# Fitting a nanobody to the helices and strand edge of acylphosphatase

This site on a bacterial acylphosphatase posed a problem of mixed chemistry. Its helices presented acidic and basic side chains close to aliphatic and aromatic ones, and an adjoining strand offered backbone groups for hydrogen bonding. A binder had to cover the greasy parts while accommodating polar groups that would lose some of their water in the process.

The target sequence: MKAKILQINVIGRVQGVFFREYTRRTAQKLGITGWVKNCPDGSVELMASGTNEQLDALITWLYHGSPNAEVQKVFSKVISPEQTFHSFEITF

The starting binder, a nanobody (VHH) of 120 residues: QVQLQESGGGLVQAGGSLRLSCAASGRTDSIYIMAWFRQTPGKEREFVAAINRATGRTLYADSVKGRLTISRGNAKNTVSLQMNVLKPDDTAVYYCAALVVRRGIYSAYWGQGTQVTVSS

Here is the predicted structure of the unmutated complex.
């Protein structure tokens, strides 16, 4: 199965609630590489590389999120496979 | 809206088996993935297994591979989780989830959970 890359945007009460740390742990357990960051508009953005099945599991989890998060919307688009990631990390 | 109802949880001795079921109702026509997650108190909710509705492809967490099996149920929009060779570490609330996608916008729906307790 081939990996693909999604740019994912998470909208809601998702900053200041440890959302990025929980996302990193979950992505790593799923075998997903990429990064997660807070955006100036209060949202969270991910770049996530994995199989369709891995990415679908991550997106399902994102709606649960960290204990104090309140996720309203998750959407994504497929990104050209010109990037390579070696781990999943929080970035800034 | 999608509603999910889990069943089949309970108390079982280590080495035993249980079969969980989850039925989806409501606006189910756009369900793309059905999945199981589990959570113990004080820990993050973790992925267990998922199945793609259309293709039947599955994914399992490494910790359950070979022991737990997700499959489509008899009724449309039903999945089950066959749990074999259960260990005390499998004790958790098991949540069914459904992922719906339209034009790149996702919605996830969660059941209320069913308790599985594995005694030593």
């Amino acid at each position: 199965m081939k990996a693909k890359i999604l740019q994912i945007n998470v909208i809601g009460r998702v900053q200041g609630v440890f959302f990025r740390e929980y996302t990193r742990r979950t992505a790593q357990k799923l075998g997903i590489t990429g990064w997660v960051k807070n955006c100036p508009d209060g949202s969270v953005e991910l770049m996530a590389s994995g199989t369709n099945e891995q990415l679908d599991a991550l997106i399902t989890w994102l709606y649960h999120g960290s204990p104090n998060a309140e996720v309203q919307k998750v959407f994504s688009k497929v990104i050209s496979p010109e990037q390579t990631f070696h781990s999943f990390e929080i970035t800034f | 809206q999608v509603q999910l109802q889990e069943s089949g949880g309970g108390l079982v001795q280590a080495g035993g088996s249980l079969r969980l079921s989850c039925a989806a109702s409501g606006r189910t026509d756009s369900i793309y993935i059905m999945a199981w997650f589990r959570q113990t108190p004080g820990k993050e909710r973790e992925f267990v297994a998922a199945i793609n509705r259309a293709t039947g492809r599955t994914l399992y967490a490494d910790s359950v591979k070979g022991r737990l099996t997700i499959s489509r149920g008899n009724a449309k929009n039903t999945v089950s989780l066959q749990m074999n060779v259960l260990k005390p570490d499998d004790t958790a609330v098991y949540y069914c989830a459904a992922l719906v996608v339209r034009r790149g916008i996702y919605s996830a729906y969660w059941g209320q959970g069913t308790q599985v307790t594995v005694s030593s």

Residues are numbered sequentially along each chain, without an antibody numbering scheme. All structures and binding changes here came from a computational model of the interface, and none was measured.

In the starting complex, the binder's CDR1 lay against target D56, CDR2 against E53 and Q54, and CDR3 ran across I59 and Y63 to the strand. The framework covered target T60, W61 and H64 and reached the basic R25 and K29. Each candidate was made from the current lead, initially the starting binder, and compared with it.

## The strand edge and the helical face

The first candidate carried Y106F in CDR3. The tyrosine had packed on target I59, made a hydrogen bond through backbone to Y63, and paired main chain to main chain with V74. Without its hydroxyl, the binder was predicted to bind far more weakly. Phenylalanine kept the I59 and Y63 contacts, but the V74 pairing disappeared, and binder L99 lost touch with I59. The hydroxyl may have helped hold the loop in register with the strand.

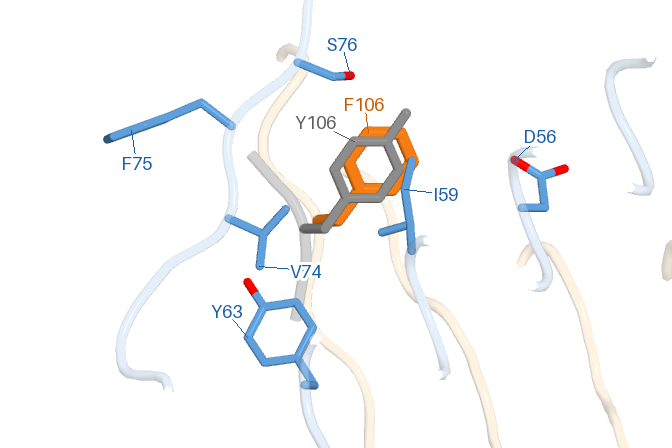
Y106F near target I59, Y63, V74, F75 and S76, with the old side chain in gray, the new one in orange and target residues in blue. Only one of the repeated predictions is pictured each time, with dashes for its possible hydrogen bonds; a bond that most other predictions lack is treated as absent in the text.

In CDR2, L59N replaced a leucine that rested on target E53 and Q54. The calculation strongly disfavored it. Asparagine stayed on E53 and hydrogen-bonded to its backbone, but no longer covered Q54, while the binder's R57 came off E53 and its L99 off I59. Glutamate and glutamine have nonpolar stems, and covering them was probably worth more than the added hydrogen bond.

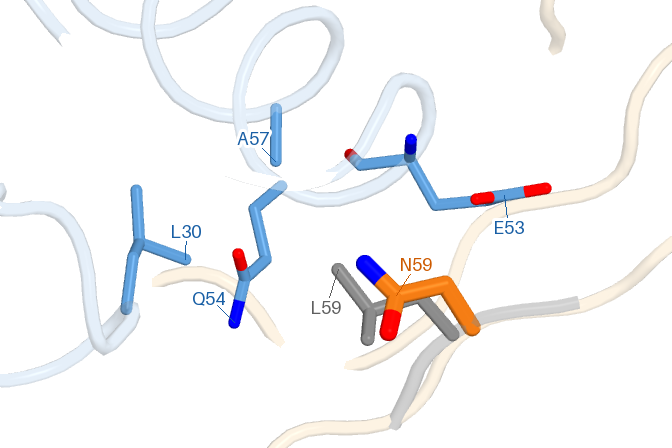
L59N with target L30, E53, Q54 and A57.

A108L enlarged a CDR3 alanine whose methyl group sat against target Y63. This was predicted to diminish binding sharply. The model could not place the binder with confidence, so there were no reliable new contacts to examine, though a shortage of room for leucine was a plausible cause.

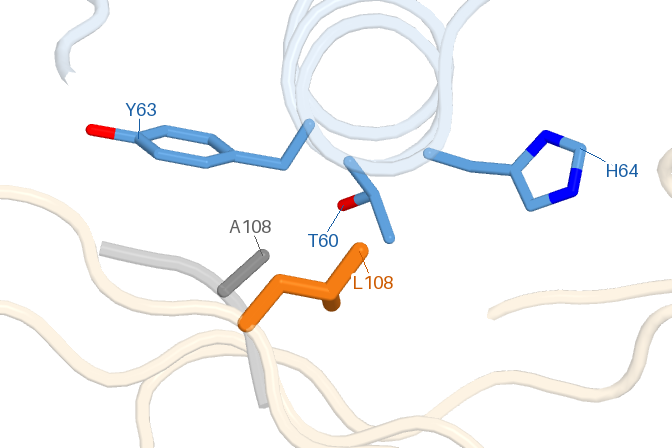
A108L with target T60, Y63 and H64.

## CDR1 and CDR2 at the acidic patch

I33T altered a CDR1 isoleucine that lay against target D56. The candidate was predicted to bind more tightly and became the current lead. Threonine only grazed D56, and binder L99 lost its contact with I59, so extra packing did not explain the gain. More likely, a smaller, polar side chain was an easier neighbor for a carboxylate, which is costly to shield with hydrocarbon.

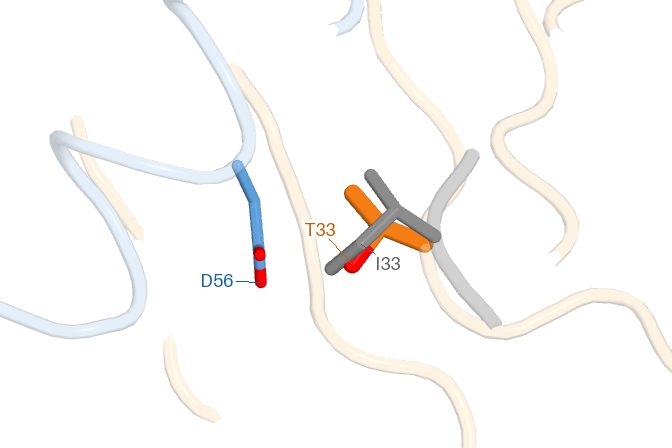
I33T beside target D56.

Next door, Y32F removed the hydroxyl from a binder tyrosine that packed on target D56 and had hydrogen-bonded to it in the starting complex. Predicted binding fell steeply. The phenylalanine touched both D56 and I59, but binder E44 lost its salt bridge to R25, and binder R57 left E53. A wholly nonpolar ring probably suited the aspartate poorly, however well it packed.

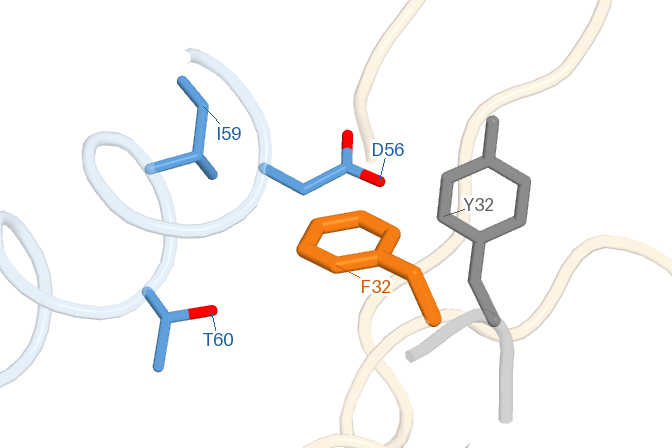
Y32F with target D56, I59 and T60.

R57K exchanged one positive side chain for another in CDR2, where arginine touched target M1 and E53. The calculation had no real preference, and arginine stayed. Lysine kept the E53 contact without reaching M1, which suggested that M1 contributed little.

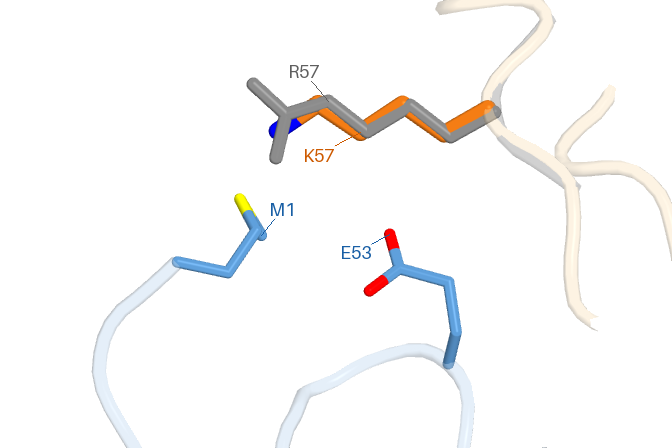
R57K with target M1 and E53.

## The margins of the CDR3 and CDR2 footprint

V101N changed a CDR3 valine with no persistent contact to the target. The replacement was predicted to boost binding, and it joined T33 in the current lead. Asparagine made no lasting contact either. Elsewhere, binder T33 settled onto D56 and Y106 onto F75, while A108 lost a contact with target T60. An effect on the loop's conformation was possible, but the contacts gave no direct explanation.

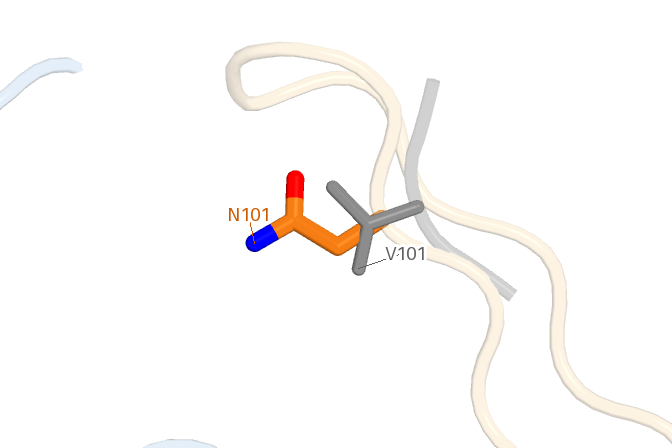
V101N, with no target residue close enough to be drawn.

R57K was then tried in this background, where the binder's arginine both packed on target E53 and formed a salt bridge with it. Predicted binding was essentially unchanged, and the lead stood. Lysine retained the packing without the salt bridge, so this ion pair seemed to be worth little, as is common when water competes for both charges.

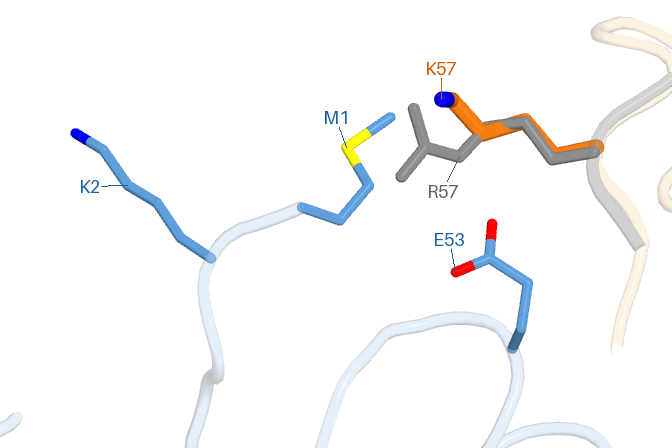
R57K with target M1, K2 and E53.

At the base of CDR3, A97S added a hydroxyl to an alanine that just brushed target T60. The resulting candidate was predicted to bind much more weakly. Serine brushed T60 in the same way, and the framework gained contacts, E44 with target W61 and R45 with G65. However, binder T33 left D56, and the backbone hydrogen bonds from G104 to target S76 and from Y106 to V74 were lost. A polar group at the loop's base may have shifted CDR3 away from the strand.

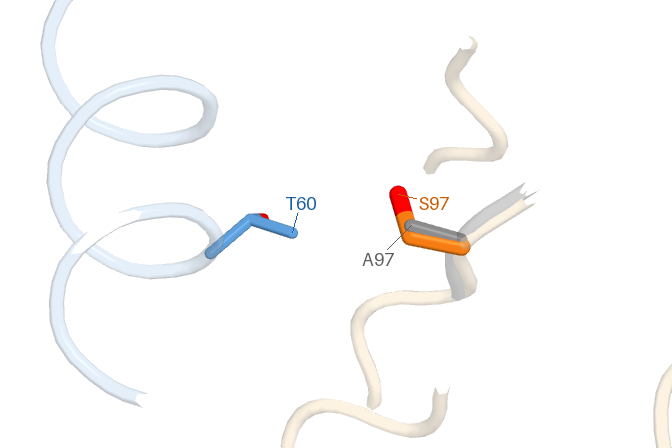
A97S near target T60.

T58I replaced a CDR2 threonine that made only glancing contact with target E53. It was neither favored nor disfavored to any real extent, and was not kept. Isoleucine found no steady partner, and binder T33 lost its packing on D56. Position 58 appeared to lie too far out for added hydrophobic surface to help.

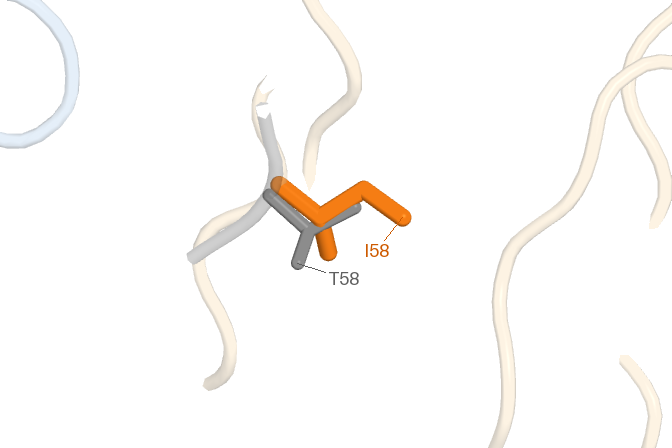
T58I, with no target residue near enough to be shown.

## The acidic patch and the strand-side rim

Y32N+I105E changed both regions at once. Binder Y32 had been packing on target D56, while I105 in CDR3 skimmed V74 and F75. The calculation favored the pair, and both replacements entered the current lead. N32 hydrogen-bonded to D56, whereas E105 skimmed the strand much as isoleucine had. An amide donor suits a carboxylate, consistent with the poor showing of phenylalanine at 32, and glutamate may have suited an exposed position. Neither replacement was tested alone, so the credit could not be divided.

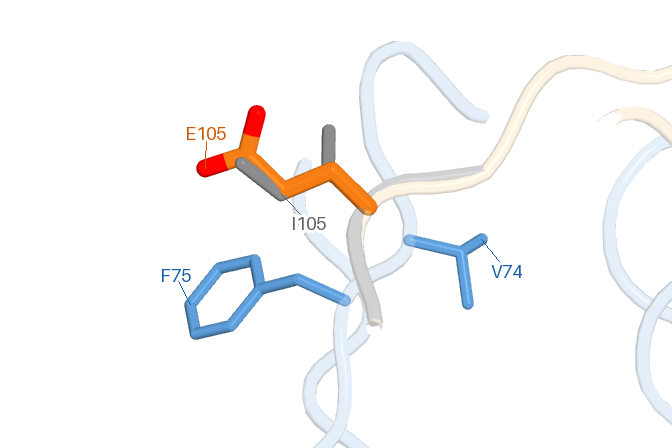
I105E with target V74 and F75.

With those changes in place, R57K came up again, the binder's arginine now lying on target M1 and E53. The two versions were predicted to bind about equally well, so arginine remained. Lysine again touched only E53, reinforcing the impression that the M1 contact was dispensable.

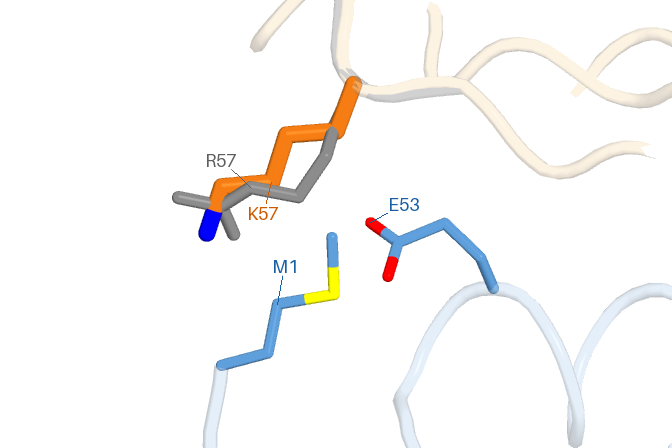
R57K alongside target M1 and E53.

T33N+R57K combined that exchange with a replacement in CDR1. Binder T33 by now hydrogen-bonded to target D56 as well as packing on it, and R57 still touched M1 and E53. The pair left predicted binding about where it was and was not adopted. N33 only grazed D56 and T60, while K57 packed on E53 and formed a salt bridge with it. Since R57K alone had been neutral, position 33 probably tolerated another small, uncharged polar residue, although offsetting effects could not be excluded.

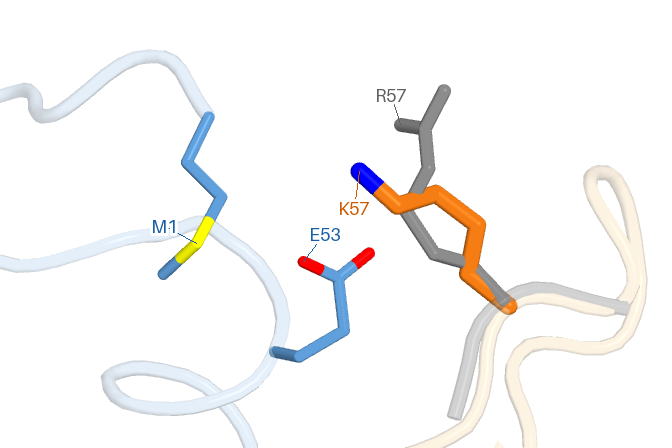
R57K, from the T33N+R57K candidate, with target M1 and E53.

E105D shortened the binder's acidic side chain where it passed lightly over target V74 and F75. The calculation was indifferent, and glutamate was retained. Aspartate formed a salt bridge with target K73, and binder Y106 gained a hydrogen bond through backbone to the same residue. At the rim, these interactions may only have repaid the cost of displacing water.

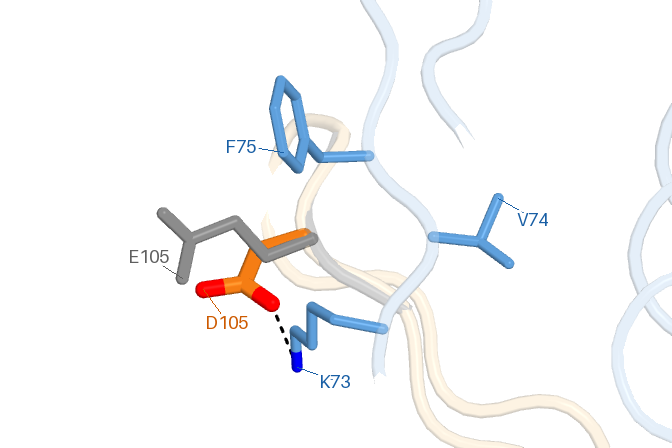
E105D with target K73, V74 and F75.

V100A trimmed a CDR3 valine that had no regular partner on the target. No appreciable change in binding was predicted, and the lead stayed as it was. Alanine also stayed clear of the target, and although binder R45 lost its backbone hydrogen bond to W61, the valine's bulk seemed unimportant.

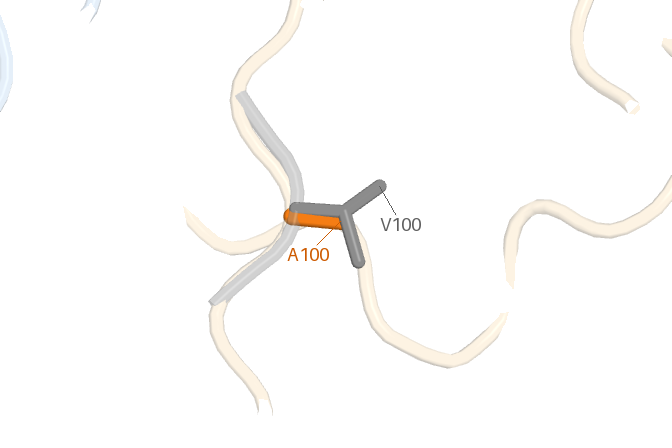
V100A, with no target residue within drawing range.

## Side chains against the helices

A108F put an aromatic ring in place of the binder methyl group lying on target Y63. A large drop in binding was predicted. Phenylalanine did pack on Y63, and binder E105 gained contact with F75, but the salt bridge between binder E44 and target R25 was lost. Taken with the leucine result, this suggested that a large side chain at 108 kept the binder from seating properly.

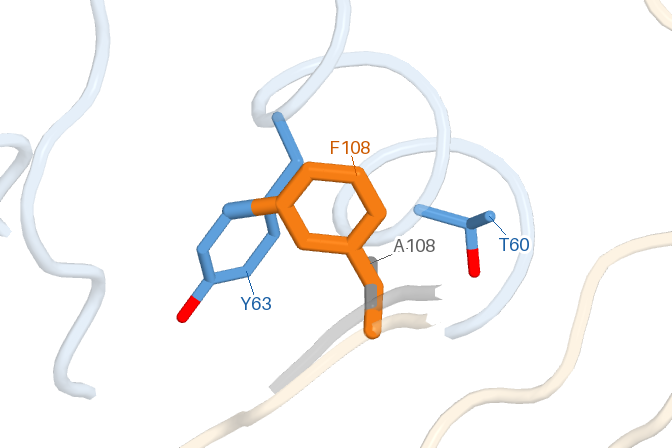
A108F with target T60 and Y63.

L59W enlarged the CDR2 leucine that spanned target E53 and Q54. This candidate was predicted to bind more weakly. Tryptophan packed on E53 but lost Q54, as asparagine had. Its penalty was the smaller of the two, which suggested that nonpolar character helped here but that leucine's shape mattered too.

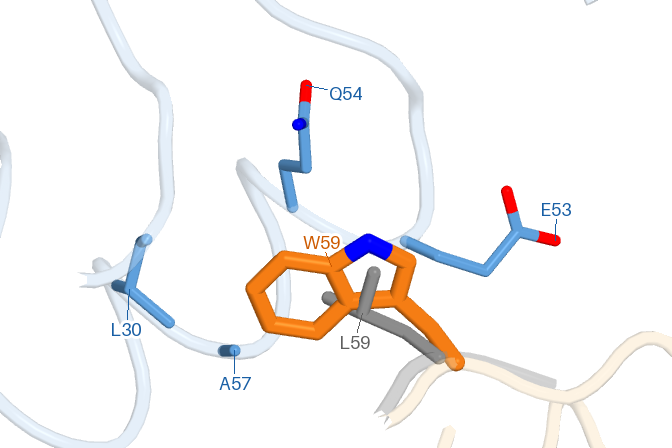
L59W with target L30, E53, Q54 and A57.

T33D+R57Y replaced the binder threonine that packed on and hydrogen-bonded to target D56, along with the arginine resting on M1 and E53. The combination was heavily disfavored by the calculation. The binder shifted, with D33 hydrogen-bonding to target T60 and H64, N32 bonding to T60, and Y57 landing on L30, A57 and T60. Framework F37 traded T60 and W61 for H64, while binder E44 left Y22 and approached the like-charged target E70. Adding a negative charge and removing a positive one opposite an acidic patch could have driven the move, but neither replacement could be blamed alone.

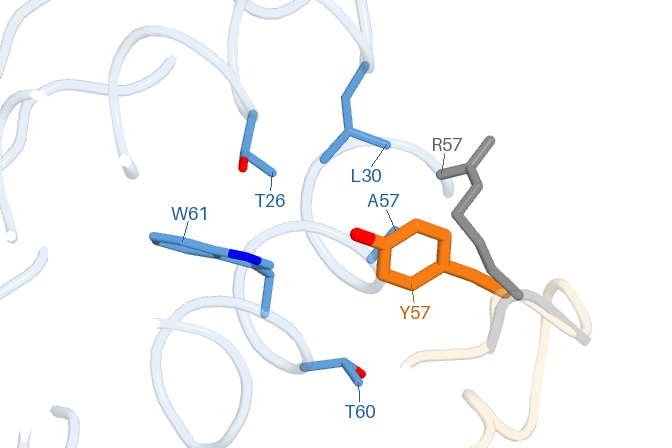
R57Y, with the old binder laid onto the new pose, among target T26, L30, A57, T60 and W61.

L99F replaced a CDR3 leucine nestled against target D56 and I59. It was predicted to diminish binding greatly. Phenylalanine touched the same residues, binder R57 gained a salt bridge to E53, and A108 gained contact with T60, so the contacts did not account for the loss. The rigid ring may simply have fitted less comfortably.

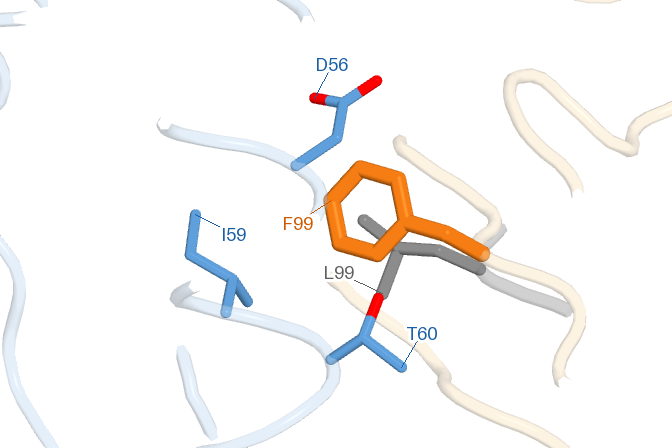
L99F with target D56, I59 and T60.

## What the site asks of a binder

The best design overall carried Y32N+I33T+V101N+I105E. Its modelled interface was confident, and it was predicted to bind far more tightly than the starting nanobody.

Its sequence: QVQLQESGGGLVQAGGSLRLSCAASGRTDSINTMAWFRQTPGKEREFVAAINRATGRTLYADSVKGRLTISRGNAKNTVSLQMNVLKPDDTAVYYCAALVNRRGEYSAYWGQGTQVTVSS

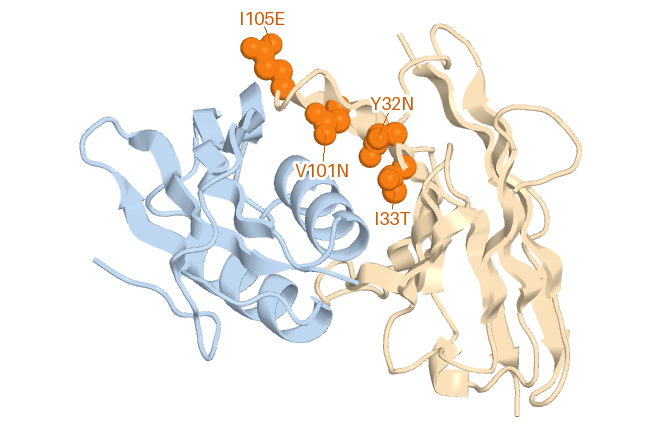
The whole final complex, with the target in pale blue, the binder in pale orange and the side chains that differ from the start as orange spheres.

The predictions favored uncharged polar side chains opposite target D56, with binder N32 and T33 both hydrogen-bonding to it in the best design. They favored leucine at binder 59, over target E53 and Q54, and at 99, against D56 and I59, along with alanine at 97 and 108. Tyrosine was preferred at binder 106, where it packed on target I59 and the strand and hydrogen-bonded to S76, while the backbones of Y106 and G104 paired with V74 and S76.

The framework supplied the rest of the modelled interface, though it was never varied. Binder F37, F47 and W110 covered target L30, A57, T60, W61 and H64, R45 lay along W61 and H64, and E44 paired with R25 and K29. The margins were more permissive, accepting arginine or lysine at binder 57, either acid at 105, and changes at 58 and 100. Asparagine was favored over valine at 101 without any steady contact of its own.

The predictions argued against bulkier side chains at binder 59, 99 and 108, against asparagine at 59 or serine at 97, and against phenylalanine in place of tyrosine at 32 or 106. They also disfavored the paired change that made the binder more negative opposite the acidic patch. Extra salt bridges at the rim brought no computed gain, so the better guide was to keep close-fitting side chains on the helices, polar partners beside D56, and CDR3 in register with the strand.